Biochemist: The target is a STAS domain-containing protein from Methanocalculus.

Target sequence: MLEIETGMEEDIGIIRPSGRLDAASFTLLDAAFERLIGEGLRIIILDAGELLYTSSSGLRVLLSAQKRLKQTGGELRIAALRPEIDAVFTMTGLTSVFTIRESVSEALSG

Starting nanobody, numbered sequentially along the chain: DVQLQESGGGLVQAGGSLRLSCAASGSIDSLDVVGWWRQAPGKEREFVARIIIGIDTLLADSVKGRFTISIDSAENTLALQMNRLKPEDTAVYYCFAWRGGFYWGQGTQVTVSS

This is the structural model for those sequences.
């Protein structure tokens, strides 16, 4: 089960997934990215504080969102990864691909 | 849950090639990520390459253009083709997989002599 909350701080979009990001749920997150990018937001923060699980489907959504944002001159920032999810990013080399911050506050600062 | 076994390591002259293989006890195509890390003596483990299944491949900058990673679905093996080897590539090479948890092989030694 994945729940998604969205918000905005000034001109920065914030997407907060809660639960499991997998083949059954990834379209919810993809739709949230598509909507915020379509509204013209160029900086989006993924608040991963309640992201408990990801699969390759979830990683695909994040890579696609980053590519779309880069094409507009924007970026994706990932914040507050739980240790087990952070380990996936570290062990798979994704820490060199994404902007990763310890907290949403740090991600808001750039 | 997933058991991984590397093979293909050995001693090779600088400029030479080796092909490492990693056999998995279950279907590689059912995993989320597979790849290779290495550890030189006295150093920390270093990322080499990985495949996010069905999506893309990433290689470390230090091996781009020289190493290739691939999956042989028919043999159910992950491969690392290593060309133009340098002494700096000397290390134990570990196969890894991820699907909700990490799984590691026991490693295979690659030694590149000058």

Structural biologist: All the structures and binding effects we discuss are computer predictions, not laboratory measurements.

Biochemist: The binder's Trp98, in CDR3, rests against the target's Thr54, Ser55 and Val88. Does Trp98 to Phe reduce predicted affinity?

Structural biologist: No, it leaves it about as is, and we keep the starting design. Phe touches only Val88, suggesting that the larger ring's other contacts add little here.

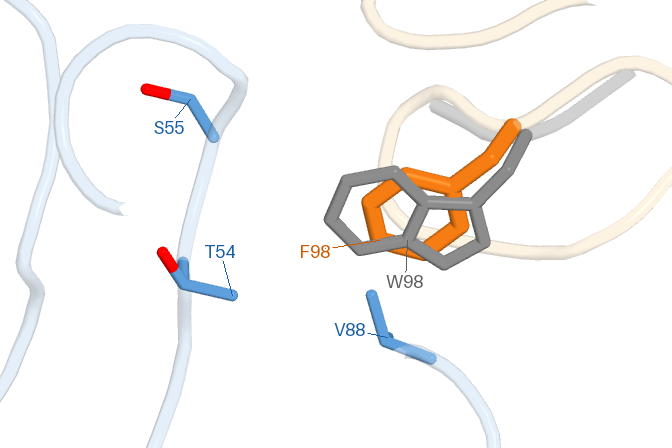
Trp98 to Phe near the target's Thr54, Ser55 and Val88, with the old side chain gray, the new one orange and target residues blue. In every panel, a dashed line is a polar contact in that particular model; only those that persist from model to model count as bonds in the text.

Biochemist: In the binder, CDR2's Ile55 touches the target's Ser56 and Arg60, while CDR3's Gly100 grazes its Tyr53. Do Ile55 to Thr and Gly100 to Glu strengthen the modelled hold?

Structural biologist: Yes, predicted binding strengthens, making this the current lead. Thr55 touches only Arg60. Glu100 forms a salt bridge with the target's Arg20, lies against Tyr53 and hydrogen-bonds to it through its own backbone. The binder's Asp32 also gains a bond to Tyr53, and Trp98 trades its packing on Thr54 and Ser55 for Tyr53 contact and a bond to Thr54's backbone. That polar network may explain the gain, but neither edit is isolated.

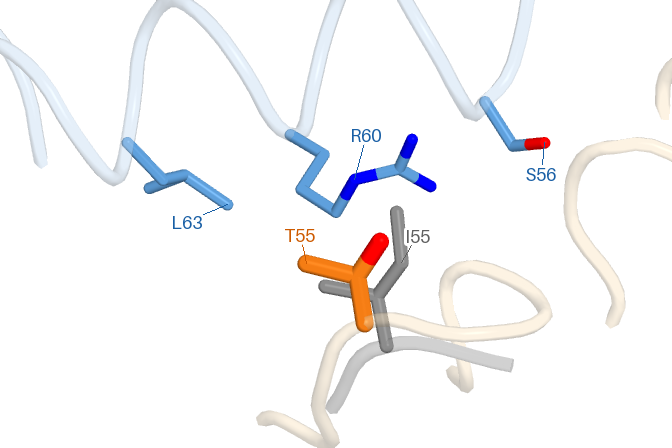
Ile55 to Thr near the target's Ser56, Arg60 and Leu63.

Biochemist: The binder's Arg99, in CDR3, only brushes the target's Tyr53. With Arg99 to Val, do we lose computed affinity?

Structural biologist: No, it is roughly kept, and the current lead stays. Val makes the same glancing contact, so the long, charged side chain seems dispensable.

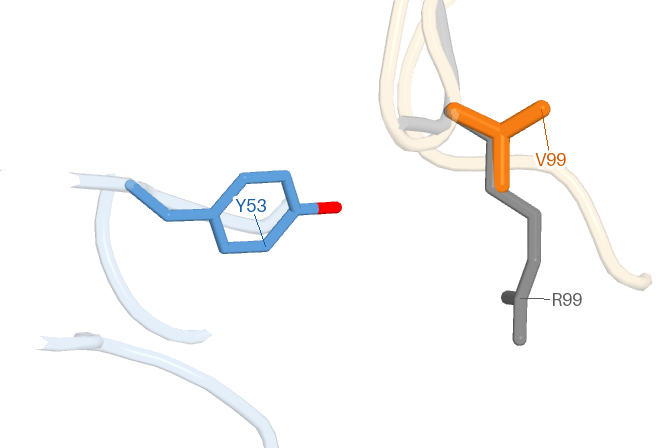
Arg99 to Val beside the target's Tyr53.

Biochemist: The binder's Asp32, in CDR1, hydrogen-bonds to the target's Tyr53 and Ser56 and touches Ser55. Its CDR3 Phe102 covers the target's Ala87, Val88 and Met91. Do Asp32 to Gln and Phe102 to Tyr reduce predicted affinity?

Structural biologist: Yes, sharply. Tyr102 keeps the packing and adds a bond to Val88's backbone. Gln32 still bonds to Ser56, but both it and Glu100 lose their bonds to Tyr53. The longer Gln may upset that network, though either edit could be responsible.

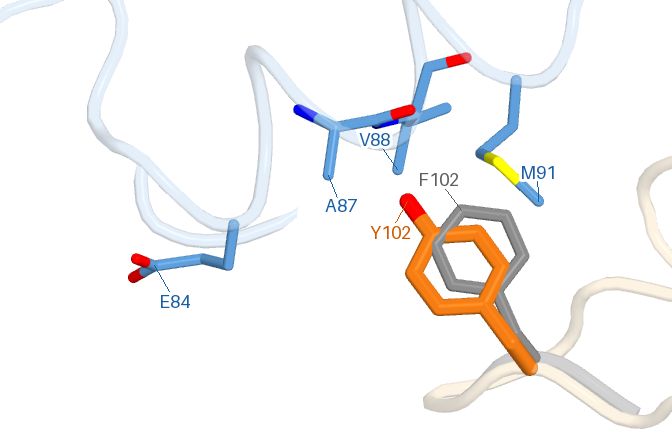
Phe102 to Tyr near the target's Glu84, Ala87, Val88 and Met91.

Biochemist: The binder's Ile52, in CDR2, sits against the target's Ser56 and Leu59, and Trp98 meets its Tyr53, Thr54 and Val88. Do Ile52 to His and Trp98 to Val strengthen modelled binding?

Structural biologist: No, it gets much weaker in the prediction, which finds no reliable docking arrangement. Without contacts to read, I can only suspect that a polar ring suits Leu59 poorly, that Val is too short, or both.

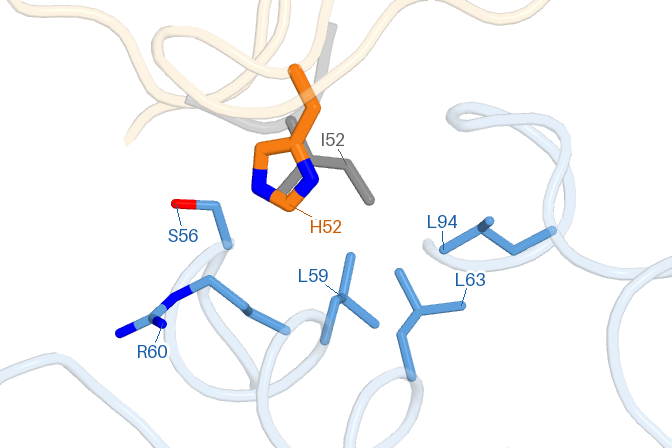
Ile52 to His near the target's Ser56, Leu59, Arg60 and Leu63.

Biochemist: Back to the binder's Phe102, on the target's Ala87, Val88 and Met91. If we make Phe102 to Lys, do we lose predicted affinity?

Structural biologist: Yes, it falls. Lys retains only Met91. A flexible, charged chain probably covers this hydrophobic patch less well than a flat ring.

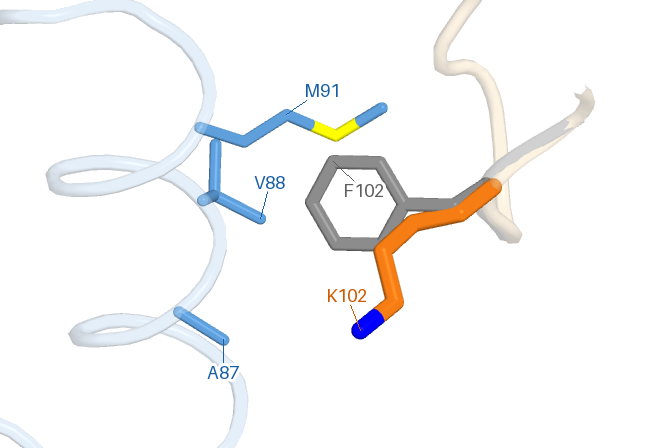
Phe102 to Lys near the target's Ala87, Val88 and Met91.

Biochemist: The binder's Thr55 touches the target's Arg60. Does Thr55 to Tyr reduce computed affinity?

Structural biologist: No, it stays about level, so we keep Thr. Tyr reaches the target's Leu63 as well as Arg60. There seems to be room for a ring, but little reward.

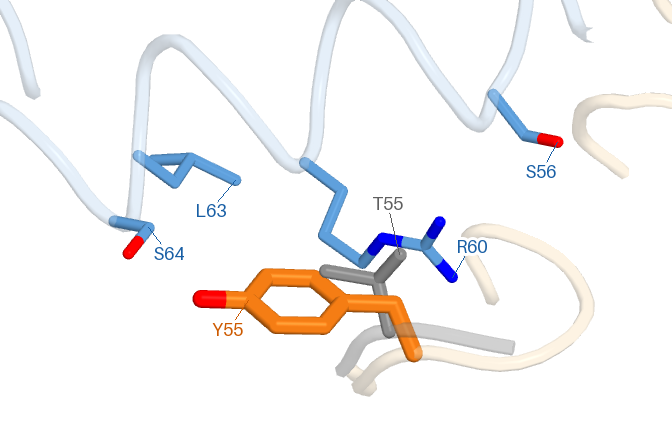
Thr55 to Tyr near the target's Ser56, Arg60 and Leu63.

Biochemist: Does Phe102 to Glu, putting an acid in place of the binder's ring on Ala87, Val88 and Met91, strengthen the predicted hold?

Structural biologist: No, modelled binding gets weaker. Only the Met91 contact survives there, and the binder also loses Trp98's bond to Thr54 and Glu100's to Tyr53. Since both charges fare worse, this patch likely prefers a nonpolar partner.

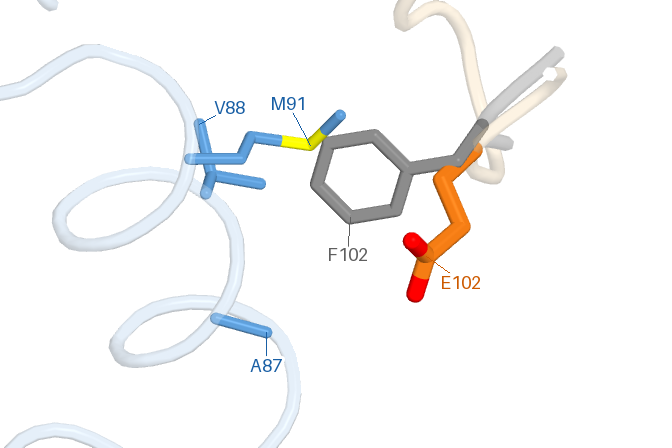
Phe102 to Glu near the target's Ala87, Val88 and Met91.

Biochemist: The binder's Thr55 leans on the target's Arg60, and its CDR3 Gly101 has no consistent contact. With Thr55 to Val and Gly101 to Arg, do we lose predicted affinity?

Structural biologist: No, we gain it, and both edits enter the current lead. Val55 still touches Arg60, and Arg101 finds no lasting partner, so contacts don't explain the gain. Val might suit Arg60's hydrocarbon stem, or replacing Gly might stiffen the loop.

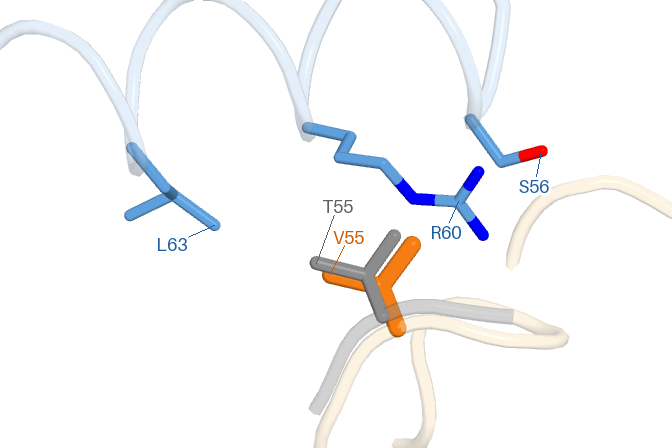
Thr55 to Val near the target's Ser56, Arg60 and Leu63.

Biochemist: The binder's Ile52 still meets the target's Ser56 and Leu59. Does Ile52 to Tyr alone reduce modelled affinity?

Structural biologist: Yes, greatly. Tyr keeps both contacts and bonds to Ser56's backbone, while the binder's Phe96 and Trp98 pick up packing. But Asp32 loses its bonds to Tyr53 and Ser56's backbone, and its contact with Ser55. The bulky ring probably displaces it, at a cost the added contacts cannot repay.

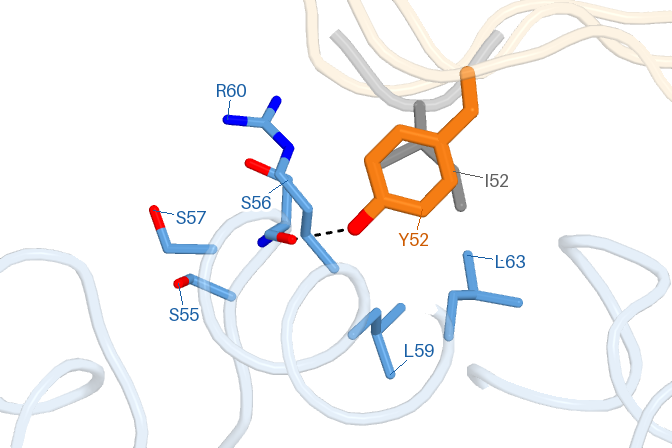
Ile52 to Tyr near the target's Ser55, Ser56, Leu59 and Arg60.

Biochemist: The binder's Trp98 touches the target's Tyr53 and Val88 and bonds to Thr54's backbone. Does Trp98 to Tyr strengthen computed binding?

Structural biologist: Yes, the prediction improves, and this candidate becomes the current lead. Tyr gives up the Tyr53 packing but keeps Val88 and the Thr54 bond. Its smaller ring may fit better while still offering a hydrogen-bonding group, which Phe lacks.

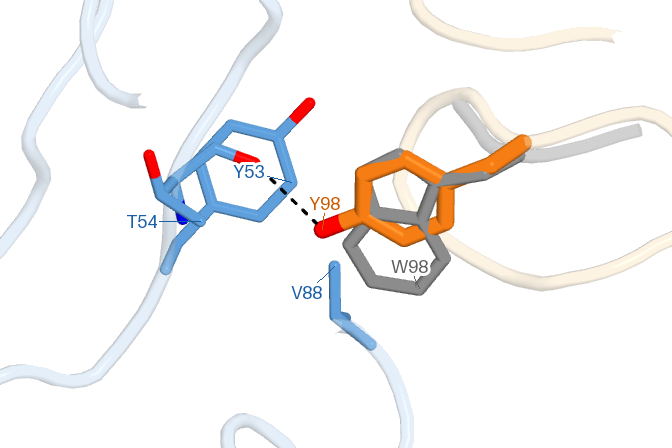
Trp98 to Tyr near the target's Tyr53, Thr54 and Val88.

Biochemist: Now the binder's Tyr98 engages the target's Thr54 and Val88, and Glu100 engages its Arg20 and Tyr53. With Tyr98 to Phe and Glu100 to Gly, do we lose predicted affinity?

Structural biologist: Yes, it drops. Phe keeps Val88 but has no hydroxyl for Thr54. Gly loses the salt bridge and scarcely reaches Tyr53, and Asp32's bond to Tyr53 goes too. This candidate alone cannot say which loss matters.

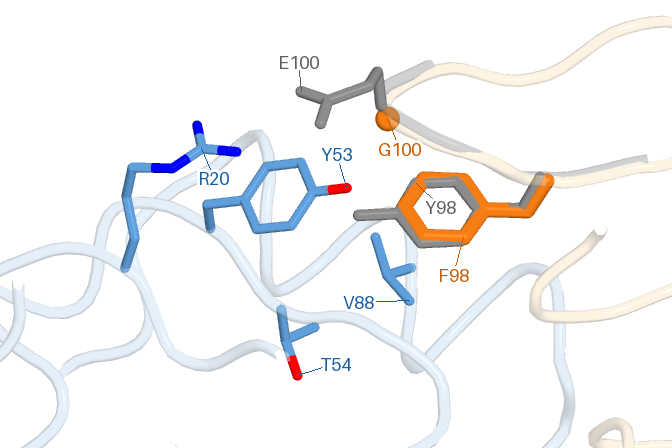
Tyr98 to Phe and Glu100 to Gly near the target's Arg20, Tyr53, Thr54 and Val88.

Biochemist: Do Arg99 to Lys and Glu100 to Gly reduce modelled affinity? These replace the binder residue skimming Tyr53 and the one engaging both Arg20 and Tyr53.

Structural biologist: No, they leave it roughly unchanged, and the current lead stands. Lys99 has no stable contact, and the salt bridge and both bonds to Tyr53 vanish again. Unless Lys somehow compensates, Glu100 matters less than its contacts suggest, which points to Tyr98's hydroxyl as the previous candidate's costlier loss.

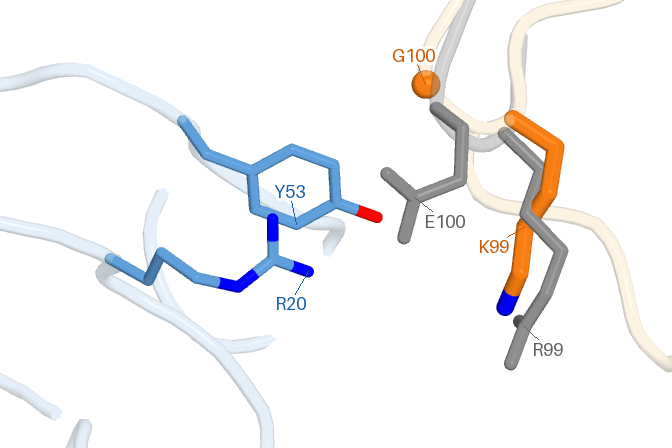
Arg99 to Lys and Glu100 to Gly near the target's Arg20 and Tyr53.

Biochemist: The binder's Asp56, in CDR2, grazes the target's Leu63, while Tyr98 meets Thr54 and Val88. Do Asp56 to Ile and Tyr98 to Ser strengthen the predicted hold?

Structural biologist: No, it weakens drastically, and no trustworthy complex emerges. Ser has a hydroxyl but probably lacks the reach of Tyr. Losing Asp56 could matter too.

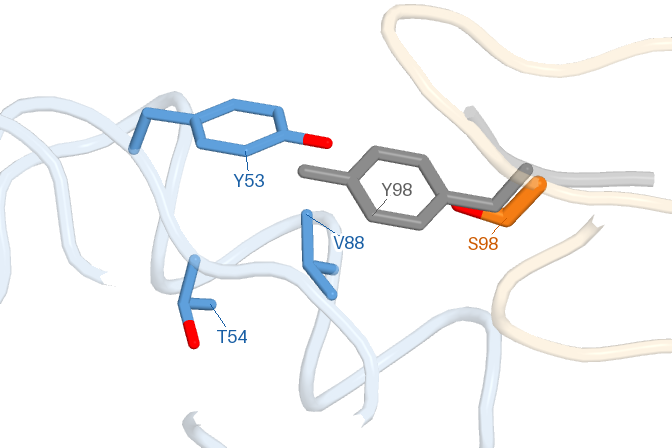
Tyr98 to Ser near the target's Tyr53, Thr54 and Val88.

Biochemist: The binder's Asp32 bonds to the target's Tyr53 and Ser56, and its Asp56 lightly touches Leu63. With Asp32 to Asn and Asp56 to Trp, do we lose computed affinity?

Structural biologist: Yes, it falls steeply. Trp56 spreads over the target's Leu63, Leu94 and Val97, and the binder's Ile52, Arg99 and Phe102 gain contacts. However, Asn32 loses the bond to Ser56's side chain, and Glu100 releases Arg20 and Tyr53. The binder may sit less favorably, though I can't separate the edits.

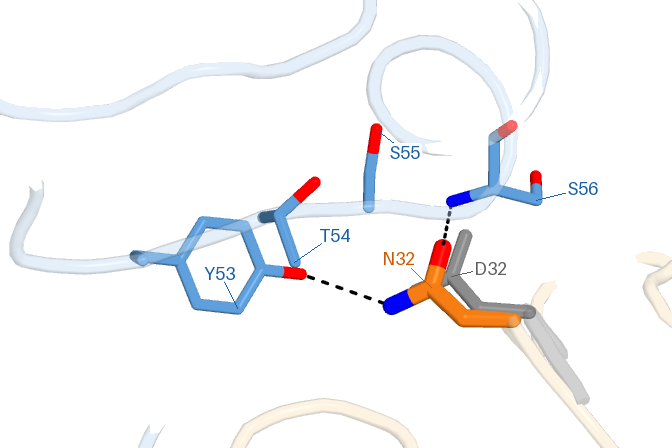
Asp32 to Asn near the target's Tyr53, Thr54, Ser55 and Ser56.

Biochemist: In the binder's CDR2, Gly54 has no regular target contact and Asp56 just reaches the target's Leu63. Do Gly54 to Ala and Asp56 to Ile reduce predicted affinity?

Structural biologist: Yes, severely, with no dependable binding geometry to explain why. Gly and Asp often support tight turns, so the loop's shape may suffer. Every candidate replacing Asp56 fares much worse, but each carries another edit.

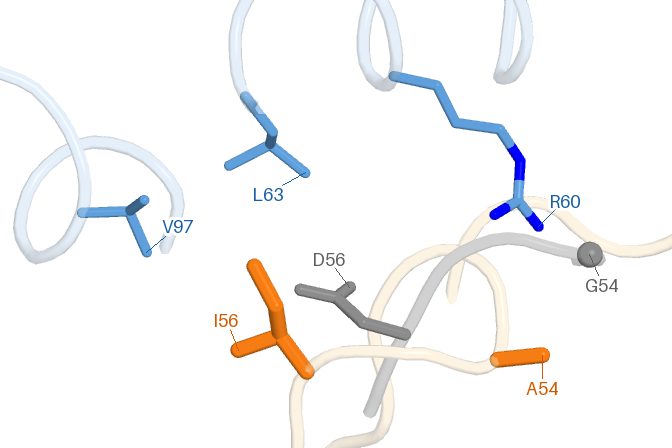
Gly54 to Ala and Asp56 to Ile near the target's Arg60, Leu63 and Val97.

Biochemist: The binder's Val55 touches the target's Arg60, and Tyr98 contacts Thr54 and Val88. Do Val55 to Ile and Tyr98 to Leu strengthen modelled binding?

Structural biologist: No, it is predicted to be far weaker. Ile55 keeps Arg60 and Leu98 keeps Val88, but the Thr54 bond disappears, along with both bonds to Tyr53 and Ile52's contact with Ser56. Position 55 accepts varied side chains, so I suspect Leu98, without proof.

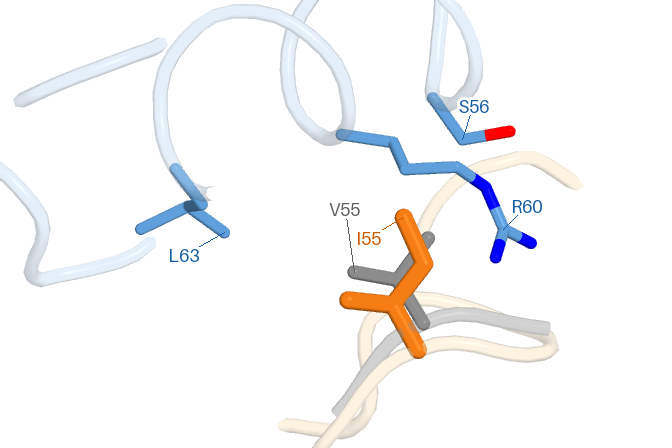
Val55 to Ile near the target's Ser56, Arg60 and Leu63.

Biochemist: Which design comes out best overall?

Structural biologist: The current lead, carrying Ile55 to Val, Trp98 to Tyr, Gly100 to Glu and Gly101 to Arg. It is predicted to bind far better than the start, with a confidently modelled interface.

Final sequence: DVQLQESGGGLVQAGGSLRLSCAASGSIDSLDVVGWWRQAPGKEREFVARIIIGVDTLLADSVKGRFTISIDSAENTLALQMNRLKPEDTAVYYCFAYRERFYWGQGTQVTVSS

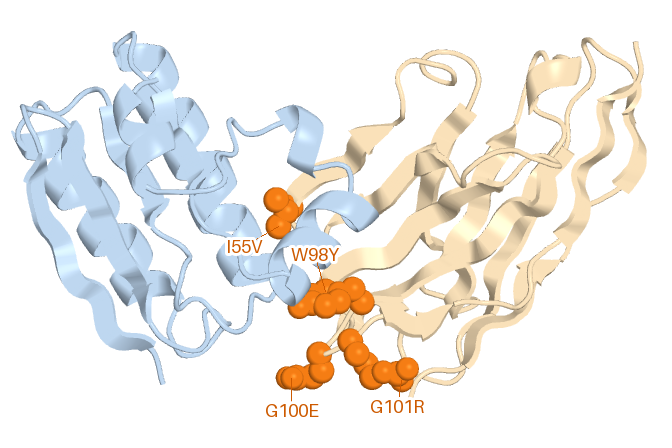
The whole final complex, with the target pale blue, the binder pale orange and side chains differing from the start as orange spheres.

Biochemist: What does this target want from a binder?

Structural biologist: The predictions favor hydrophobic cover for its Ala87, Val88 and Met91, supplied by the binder's Phe102. The binder's Val33, Trp37, Phe47, Arg50, Leu58 and Trp104 engage the target's Thr90 to Gly93 stretch, though no edit tests them.

Along the target's Tyr53 to Ser56, they favor well-placed hydrogen bonds from the binder's Tyr98 and, less certainly, Asp32. Binder position 52 suits compact, nonpolar Ile against Leu59. Glu100 complements the target's Arg20 but appears optional, and binder positions 55 and 99 are tolerant.

In the binder, they argue against charge at 102 and a bulky ring at 52. From paired edits only, they also caution against nonaromatic residues at 98 and replacing Asp32, Gly54 or Asp56.